Designing a minibinder for an ester cyclase

The target is an ester cyclase from Streptomycetaceae bacterium NBC_01309.

Target sequence: MHEFPTENFDLLTRHQTAENAHDLDATLTTLAEDCVFHDLASGRRWDGHAGATEYYQTWWAAFDHQVASERLHFASPHIVIAETRWVGRHVGKYWGIAPTGRAIDVPVVIFVTFRDGLMAEERFSWDRASLLAQLDCSPGFWGQR

Starting binder: SKELKEALVIVYGILRQLKYALEDGYSEEDINEFKEHLERTVKKNPELEKAFEEIFKTSKSVAELVRRAKKALREKFGFKGEGSDD

Here is the predicted structure of the unmutated complex.
């Protein structure tokens, strides 16, 4: 693998910077108009900029949230696997759970696909039970929504 | 400047990947790809190029280069990066 995907690396850096600033407009500029966000833990899917907007607004309303410390593995010029952590404080309602004020720090693996100089897809894998444990909630609480 | 701030974020990101690549035992070829991207990014900004010139010239290993580069970002540019990434 002799070709480093410089433009996609820099794009991902801009994306992470924007999303960690909770700057929706800047975040959307890095995403393809037909982008997909796919939560592999829940099966939930968000399509397009409207879907991405809903995704970010849900997370930012519930958590003072940041994506921290990405370790990147370039599977191809167009696919990166990011080992990262979602960190934040539980400050708003999340799936029926009232704000607990507790900190979260959960490992997440994100499969990012690039197309035409934009981010086209994020598929993220994470352990929802770990989040619930950090919020001091039983594993069955989530299913009562 | 806006250009300098963006370059600092990208440089810090590359340094993070170099650190992880060393820890994970990546091939010399893969480590060189990150190092080359660092050099190109630094060259786009005269202040960064000046600050990194001695570091590139005199570092004896990639690990030393990463350590010195992170220190330079902190001390010369006030750029701390995220959390306790030391």
């Amino acid at each position: 693998m002799h070709e480093f995907p410089t433009e996609n690396f820099d794009l991902l850096t801009r994306h992470q910077t924007a999303e960690n600033a909770h700057d929706l407009d800047a975040t959307l500029t890095t995403l393809a108009e037909d982008c997909v966000f796919h939560d592999l833990a829940s099966g939930r899917r968000w399509d397009g900029h409207a879907g991405a907007t809903e995704y970010y607004q849900t997370w930012w309303a519930a958590f003072d949230h940041q994506v921290a410390s990405e370790r990147l593995h370039f599977a191809s010029p167009h696919i990166v696997i990011a080992e990262t952590r979602w960190v934040g404080r539980h400050v708003g309602k999340y799936w029926g759970i009232a704000p607990t004020g507790r900190a979260i720090d959960v490992p997440v693996v994100i499969f990012v696909t690039f197309r035409d100089g934009l981010m086209a897809e994020e598929r993220f894998s994470w352990d929802r039970a770990s989040l619930l444990a950090q919020l001091d909630c039983s594993p069955g609480f989530w299913g009562q929504r | 400047s806006k250009e300098l701030k963006e370059a600092l974020v990208i440089v810090y990101g590359i340094l993070r990947q170099l650190k992880y690549a060393l820890e994970d035992g990546y091939s010399e070829e893969d480590i060189n790809e990150f190092k080359e991207h660092l050099e190109r990014t630094v060259k786009k900004n005269p202040e960064l190029e000046k600050a990194f010139e001695e570091i590139f010239k005199t570092s004896k290993s990639v690990a030393e280069l990463v350590r010195r580069a992170k220190k330079a970002l902190r001390e010369k540019f006030g750029f701390k990066g995220e959390g306790s990434d030391d």

Nothing here has been assayed: all structures and effects on binding are model predictions.

The first variant combines p.Ile10Arg, p.Glu29His and p.Glu33Gln. In the binder, Ile10 of helix 1 rests against target Asp10 and Thr13. On helix 2, Glu29 hydrogen-bonds to target His2, and Glu33 contacts His2 and Phe4. The predicted verdict is destabilizing for binding. Gln33 bonds to the target's Phe4 backbone, but Arg10 and His29 only graze the target, and binder Tyr26 loses its bond to target His73. These losses may outweigh the gain.

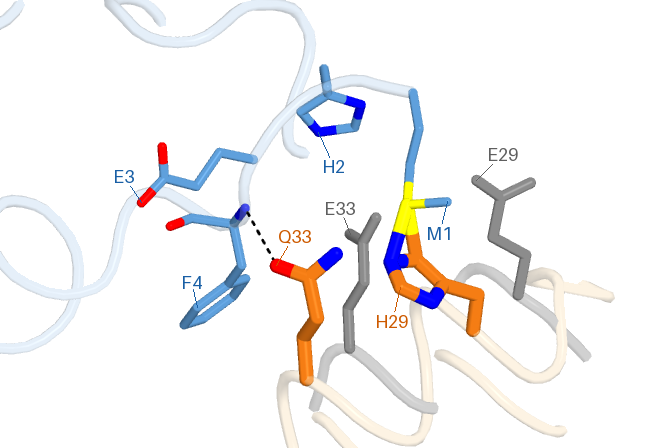
Changes p.Glu33Gln and p.Glu29His near target Met1, His2, Glu3 and Phe4, with old side chains gray, new ones orange and target residues blue. The close-ups each come from a single predicted structure, whose polar contacts are dashed; the text counts only contacts that most of the models share.

Next, p.Ile10Asn and p.Glu29Ala replace the same isoleucine by target Thr13 and the glutamate bonded to target His2. The modelled interaction loses much of its strength against the starting design. No reliable pose emerges, so contacts cannot explain the loss.

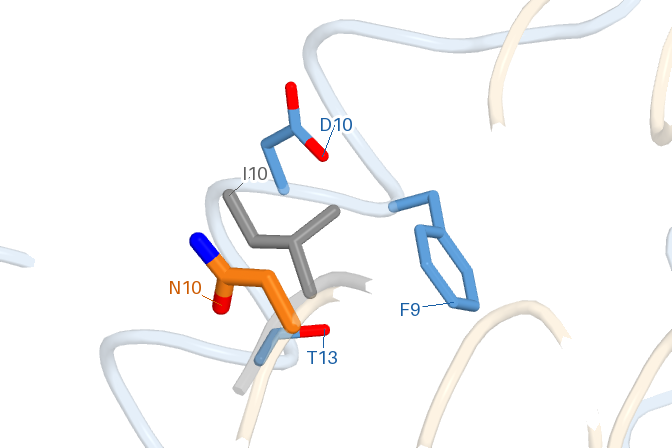
Change p.Ile10Asn near target Phe9, Asp10 and Thr13.

The change p.Tyr20Lys removes a helix 1 ring lying against target Glu70 and Arg71. It seems, from the prediction, to be unfavorable to binding. Lys20 contacts only Glu70. Binder Gln17 loses its bonds to the target backbone, and binder Glu23 its salt bridge to Arg71, suggesting that the ring helps position its neighbors.

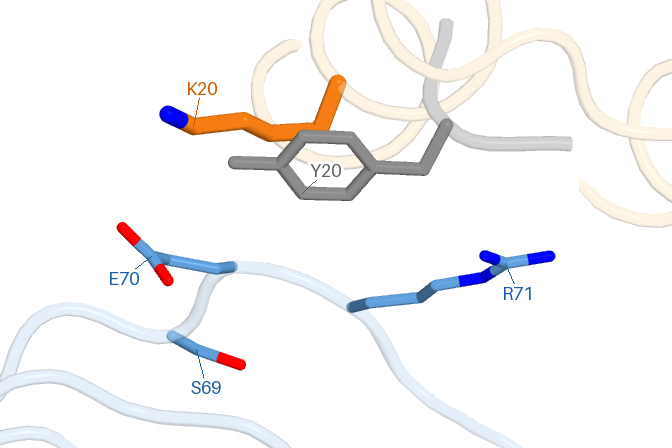
Change p.Tyr20Lys near target Ser69, Glu70 and Arg71.

Now p.Tyr20Ser and p.Glu33Asp shorten that tyrosine and the glutamate beside target His2 and Phe4: a worse binder, by prediction. Ser20 bonds to the target's Glu70 backbone and Asp33 to His2, but binder Gln17 lets go of Glu70 and the Glu23 salt bridge breaks again. New hydrogen bonds apparently do not compensate.

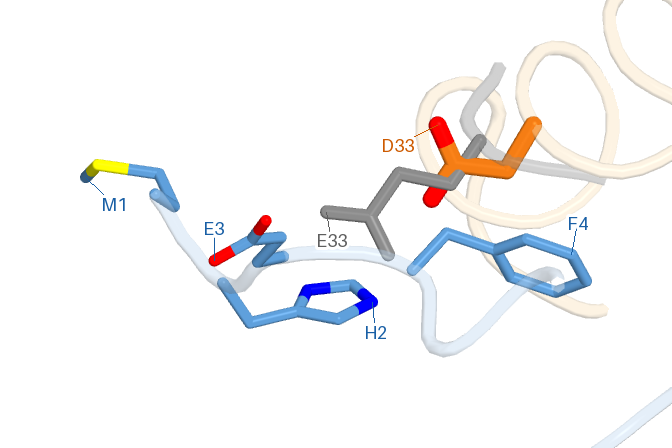
Change p.Glu33Asp near target Met1, His2, Glu3 and Phe4.

The pair p.Ile10Lys and p.Tyr26Leu alters the contact with target Asp10 and Thr13 and the loop tyrosine bonded to target His73. With these, the binder is expected to hold the target less firmly. It adopts another pose, with Lys10 at target Ala50 and Leu26 at Trp95, so the original contacts may have helped fix its position.

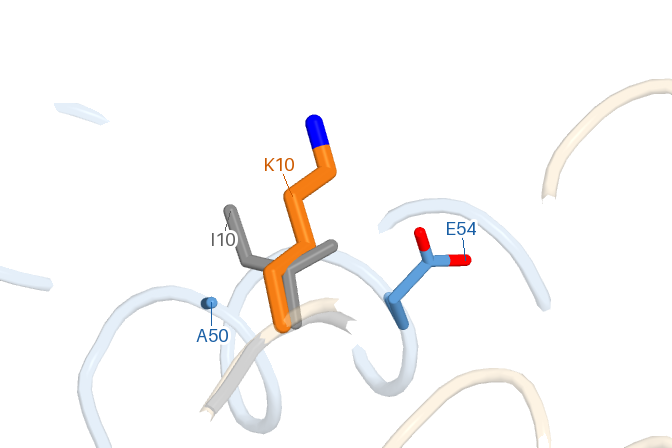
Change p.Ile10Lys near target Ala50 and Glu54, with the old binder laid onto the variant's pose.

The changes p.Tyr20Trp, p.Glu23Leu and p.Glu29Asp affect the ring and salt bridge at target Arg71, along with the bond to target His2. This variant loses predicted affinity. Its placement is uncertain, although leucine clearly cannot supply the charge that pairs with arginine.

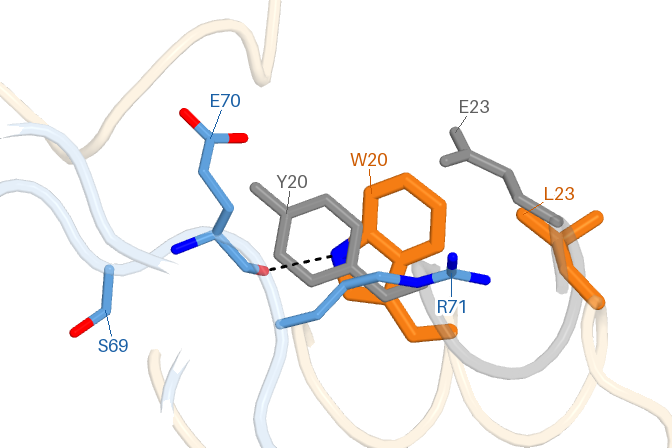
Changes p.Tyr20Trp and p.Glu23Leu near target Ser69, Glu70 and Arg71.

Consider p.Ile14Met, p.Glu33Asp and p.Glu82Tyr. Binder Ile14, in helix 1, meets target Phe9, Glu33 meets His2 and Phe4, and Glu82, in the tail, brushes Ala68 and Ser69. The computed verdict is strongly destabilizing for binding. Without a dependable pose, the cause remains open.

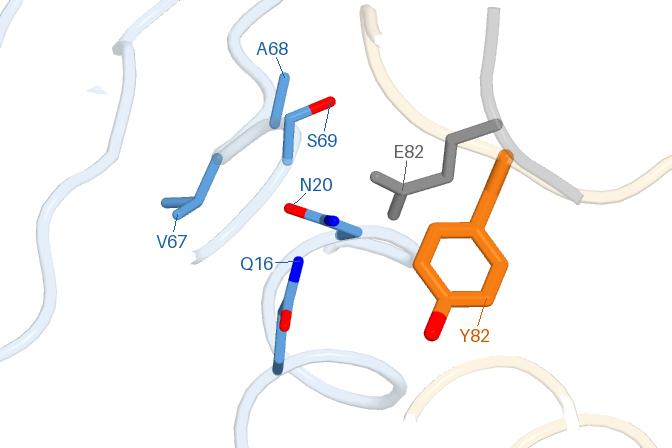
Change p.Glu82Tyr near target Gln16, Asn20, Val67, Ala68 and Ser69, with the variant laid onto the earlier pose.

The changes p.Lys35Leu, in helix 2, and p.Ser84Pro, in the tail, replace residues with no lasting target contact. The modelled interaction gains strength, and this becomes the best design so far. Leu35 stays off the interface, while Pro84 settles against target Gln66, Val67, Ala68 and Val87. A rigid, nonpolar ring plausibly anchors the tail on this largely nonpolar patch, though neither change is tested alone.

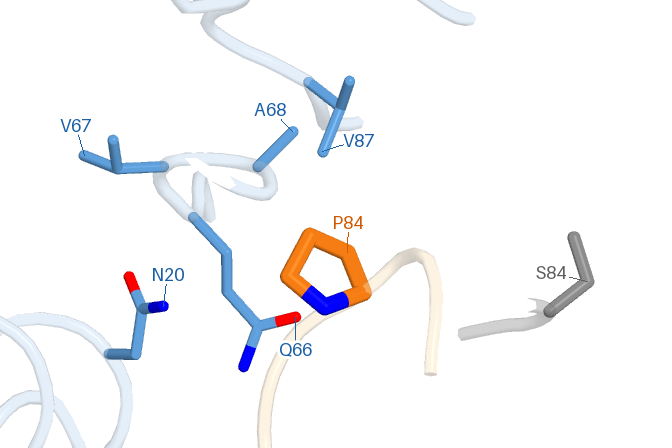
Change p.Ser84Pro near target Asn20, Gln66, Val67, Ala68 and Val87, with the old binder laid onto the variant's pose.

In that design, p.Glu33Tyr replaces a glutamate that now only skims target Met1 and His2. It appears favorable to binding in the model and is kept. Tyr33 lies against target Phe4, Thr6 and Phe74 and hydrogen-bonds to the Phe4 backbone. An aromatic ring probably suits these phenylalanines better than a charged group does.

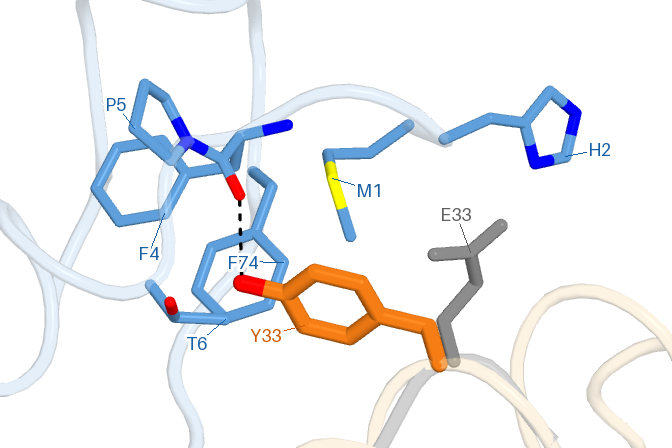
Change p.Glu33Tyr near target Met1, His2, Phe4, Pro5, Thr6 and Phe74.

Next come p.Gly13Asn, p.Tyr26Phe and p.Arg40Met. Binder Gly13, in helix 1, lightly touches target Phe9, as Tyr26 does Leu72 and His73, and helix 2's Arg40 does Thr6. The prediction is essentially no change in binding, and the variant is set aside. Asn13 contacts target Phe9 and bonds to Thr13, while Phe26 and Met40 remain marginal. Binder Glu6 loses a salt bridge to target Arg14, perhaps cancelling any gain.

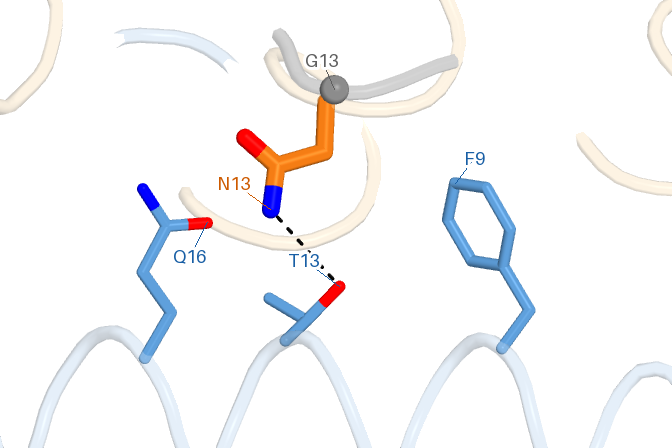
Change p.Gly13Asn near target Phe9, Thr13 and Gln16.

The change p.Tyr20Phe takes just the hydroxyl from the ring against target Glu70 and Arg71. With it, the modelled binder holds the target less firmly. Phe20 keeps both contacts. Binder Arg16 loses a bond to the target's Ser69 backbone, while binder Asp85 gains a salt bridge to target Arg85. The hydroxyl seems to matter, but the contacts do not show why.

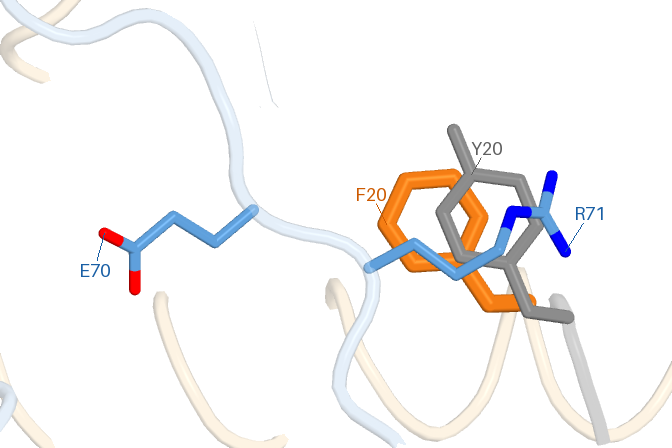
Change p.Tyr20Phe near target Glu70 and Arg71.

With p.Gly13Ala, a methyl group is added where glycine hardly reaches target Phe9. The variant gains predicted affinity and becomes the best design so far. Ala13 fits against target Phe9 and Thr13, although binder Val9 loses Thr13 and Arg16 loses its backbone bond to Ser69. Alanine probably fills a small gap, and it also favors a helix more than glycine does.

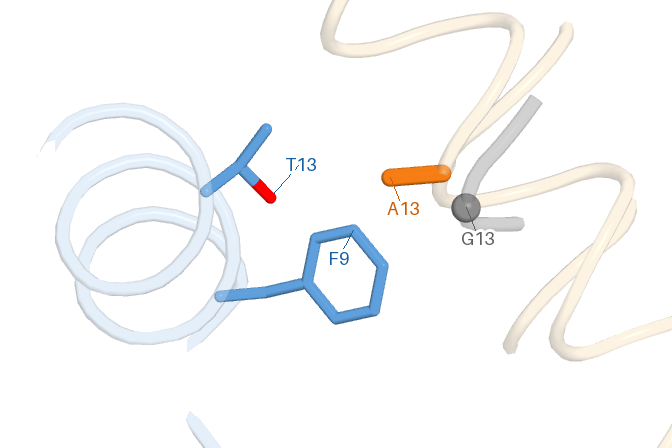
Change p.Gly13Ala near target Phe9 and Thr13.

The next variant carries p.Tyr26Gln, p.Asp30Leu and p.Glu82Phe. Binder Tyr26 now bonds to the target's Leu72 backbone, Asp30 in helix 2 brushes Met1 and His2, and Glu82 brushes Thr17. The predicted verdict is stabilizing for binding, and all three are carried forward. Gln26 leaves the interface, Leu30 meets target Phe74, and Phe82 meets Gln16 and Thr17. Binder Phe34 also gains target Phe9, while Glu29 and Tyr33 lose His2. Greater nonpolar burial is a plausible cause.

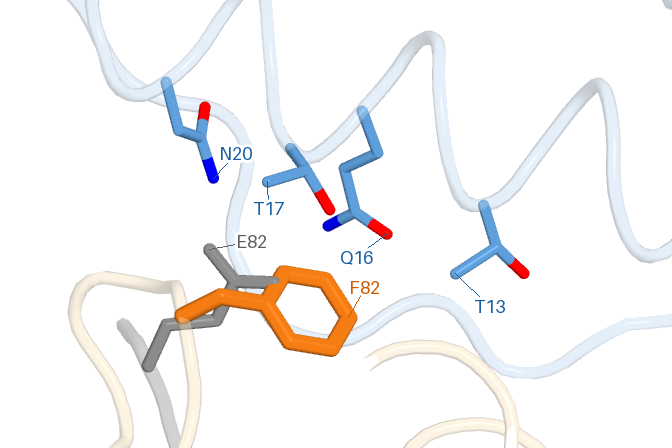
Change p.Glu82Phe near target Thr13, Gln16, Thr17 and Asn20.

The changes p.Leu30Asn, p.Tyr33Arg and p.Phe34Ile replace three helix 2 residues gathered around target Phe74, with Tyr33 also on Phe4 and Phe34 on Phe9. The computed interaction is far weaker than that of the best design so far. Asn30 moves to target Met1, Arg33 to His2 and Glu3, and Ile34 to Phe4. None reaches Phe74, which suggests that this hydrophobic cluster is central.

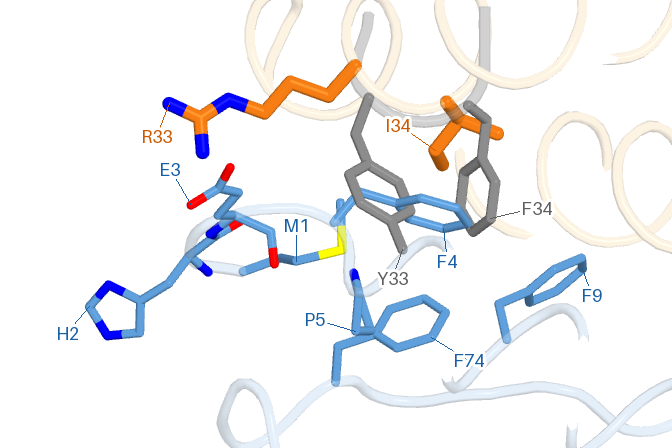
Changes p.Tyr33Arg and p.Phe34Ile near target residues including His2, Glu3, Phe4, Phe9 and Phe74.

Taken alone, p.Phe34Ile removes the ring touching target Phe9 and Phe74. The model finds it highly unfavorable to binding. Ile34 makes no stable contact, binder Tyr33 loses target Phe74, and Pro84 loses Gln66. Being hydrophobic is apparently not enough here, as the site seems to need the ring's reach and flat shape.

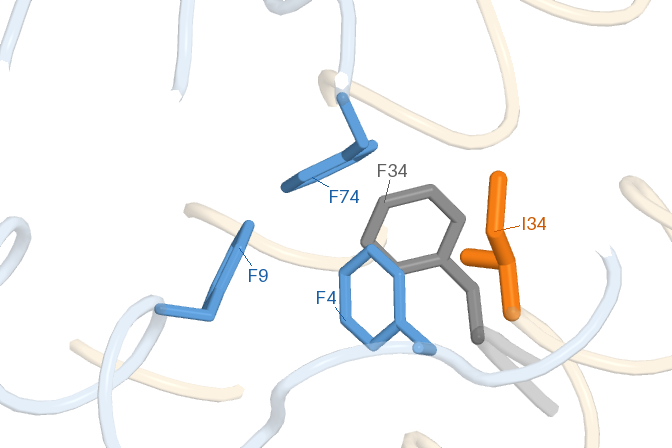
Change p.Phe34Ile near target Phe4, Phe9 and Phe74.

Now take p.Glu29Gln and p.Asp85Ser. Binder Glu29 is by now off the interface, whereas Asp85 in the tail contacts target Ala68, hydrogen-bonds to Ser69 and forms a salt bridge with Arg85. The result is no real change in predicted binding, and neither is kept. Gln29 stays free and Ser85 retains only Ala68. The lost polar bonds may be worth little because water competes for them.

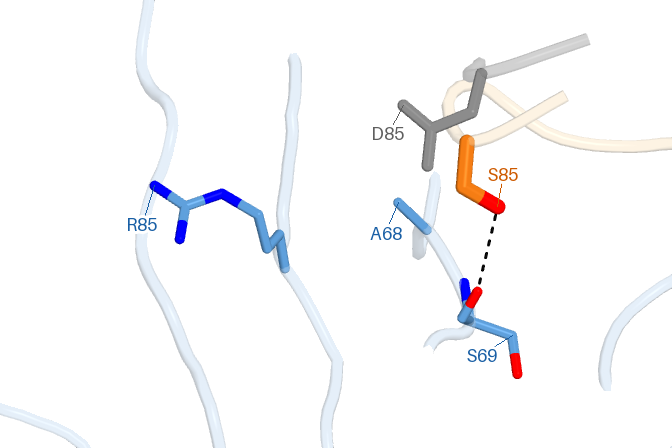
Change p.Asp85Ser near target Ala68, Ser69 and Arg85.

The change p.Arg16Gln shortens a helix 1 side chain hydrogen-bonded to target Ser69. With it, the binder is expected to hold the target about as firmly, and Arg16 stays. Gln16 has no steady partner. Binder Val9 and Ile10 pick up target Thr13 as Ala13 loses it, and Pro84 loses Gln66 and Val87. The arginine's bond appears dispensable.

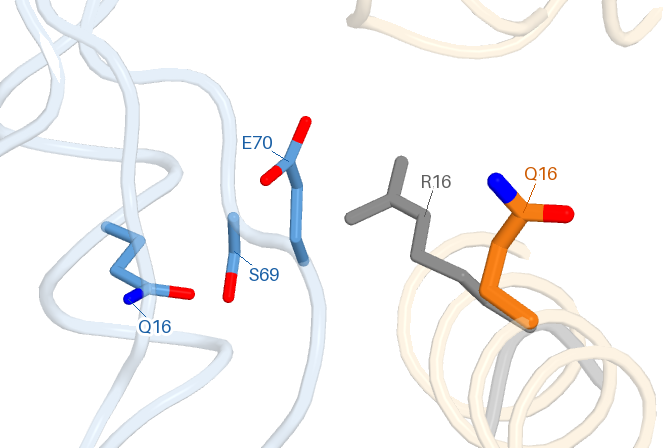
Change p.Arg16Gln near target Gln16, Ser69 and Glu70.

The reversal p.Phe82Glu removes the tail ring lying on target Gln16 and Thr17. This variant roughly keeps its predicted affinity and is not adopted. Glu82 only grazes Thr17, so the ring seems to add little. The earlier three-change gain therefore more likely comes from Leu30 or Gln26, with the contacts pointing to Leu30.

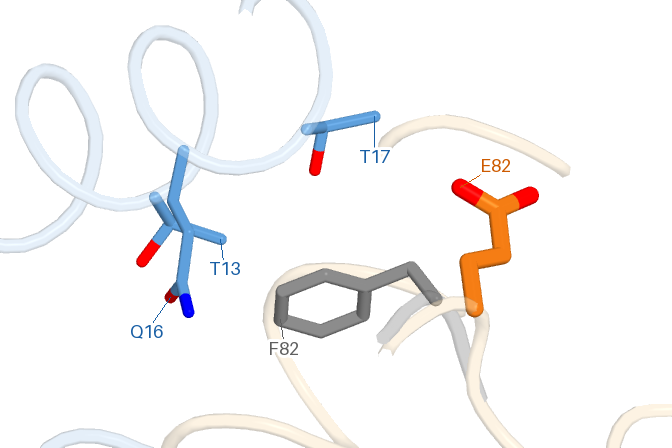
Change p.Phe82Glu near target Thr13, Gln16 and Thr17.

The best design overall carries p.Gly13Ala, p.Tyr26Gln, p.Asp30Leu, p.Glu33Tyr, p.Lys35Leu, p.Glu82Phe and p.Ser84Pro. It is predicted to bind far better than the start, with a confidently modelled interface.

Final binder: SKELKEALVIVYAILRQLKYALEDGQSEELINYFLEHLERTVKKNPELEKAFEEIFKTSKSVAELVRRAKKALREKFGFKGFGPDD

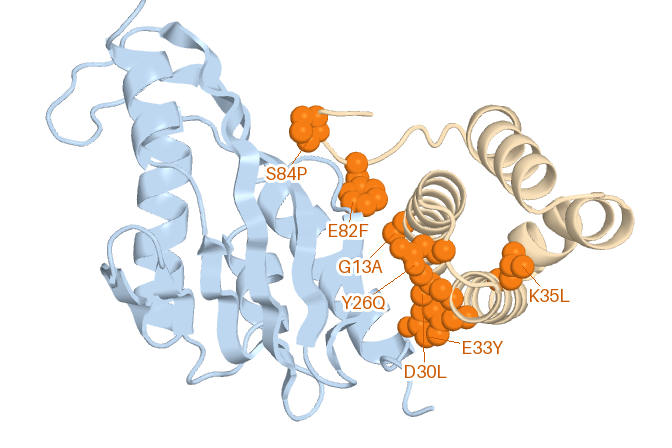
The final complex, with the target pale blue, the binder pale orange and side chains that differ from the start as orange spheres.

The predictions favor a binder that covers target Phe4, Phe9 and Phe74 with closely fitting side chains: phenylalanine at binder position 34, tyrosine at 33, probably leucine at 30, and a small alanine at 13, alongside Ile14. At the target's Glu70 to Leu72 stretch, they favor tyrosine at binder position 20, beside Gln17 bonding to the backbone and the acidic Glu23 and Asp24 facing Arg71. Proline at 84 appears to suit the patch around target Val67 and Val87. Binder positions 16, 82 and 85 look tolerant.

The predictions argue against trading Phe34 for isoleucine, replacing Tyr20 even with phenylalanine, or giving up the helix 2 cluster for polar contacts. Charged or polar replacements for Ile10 also fare poorly, although they appear only together with other changes.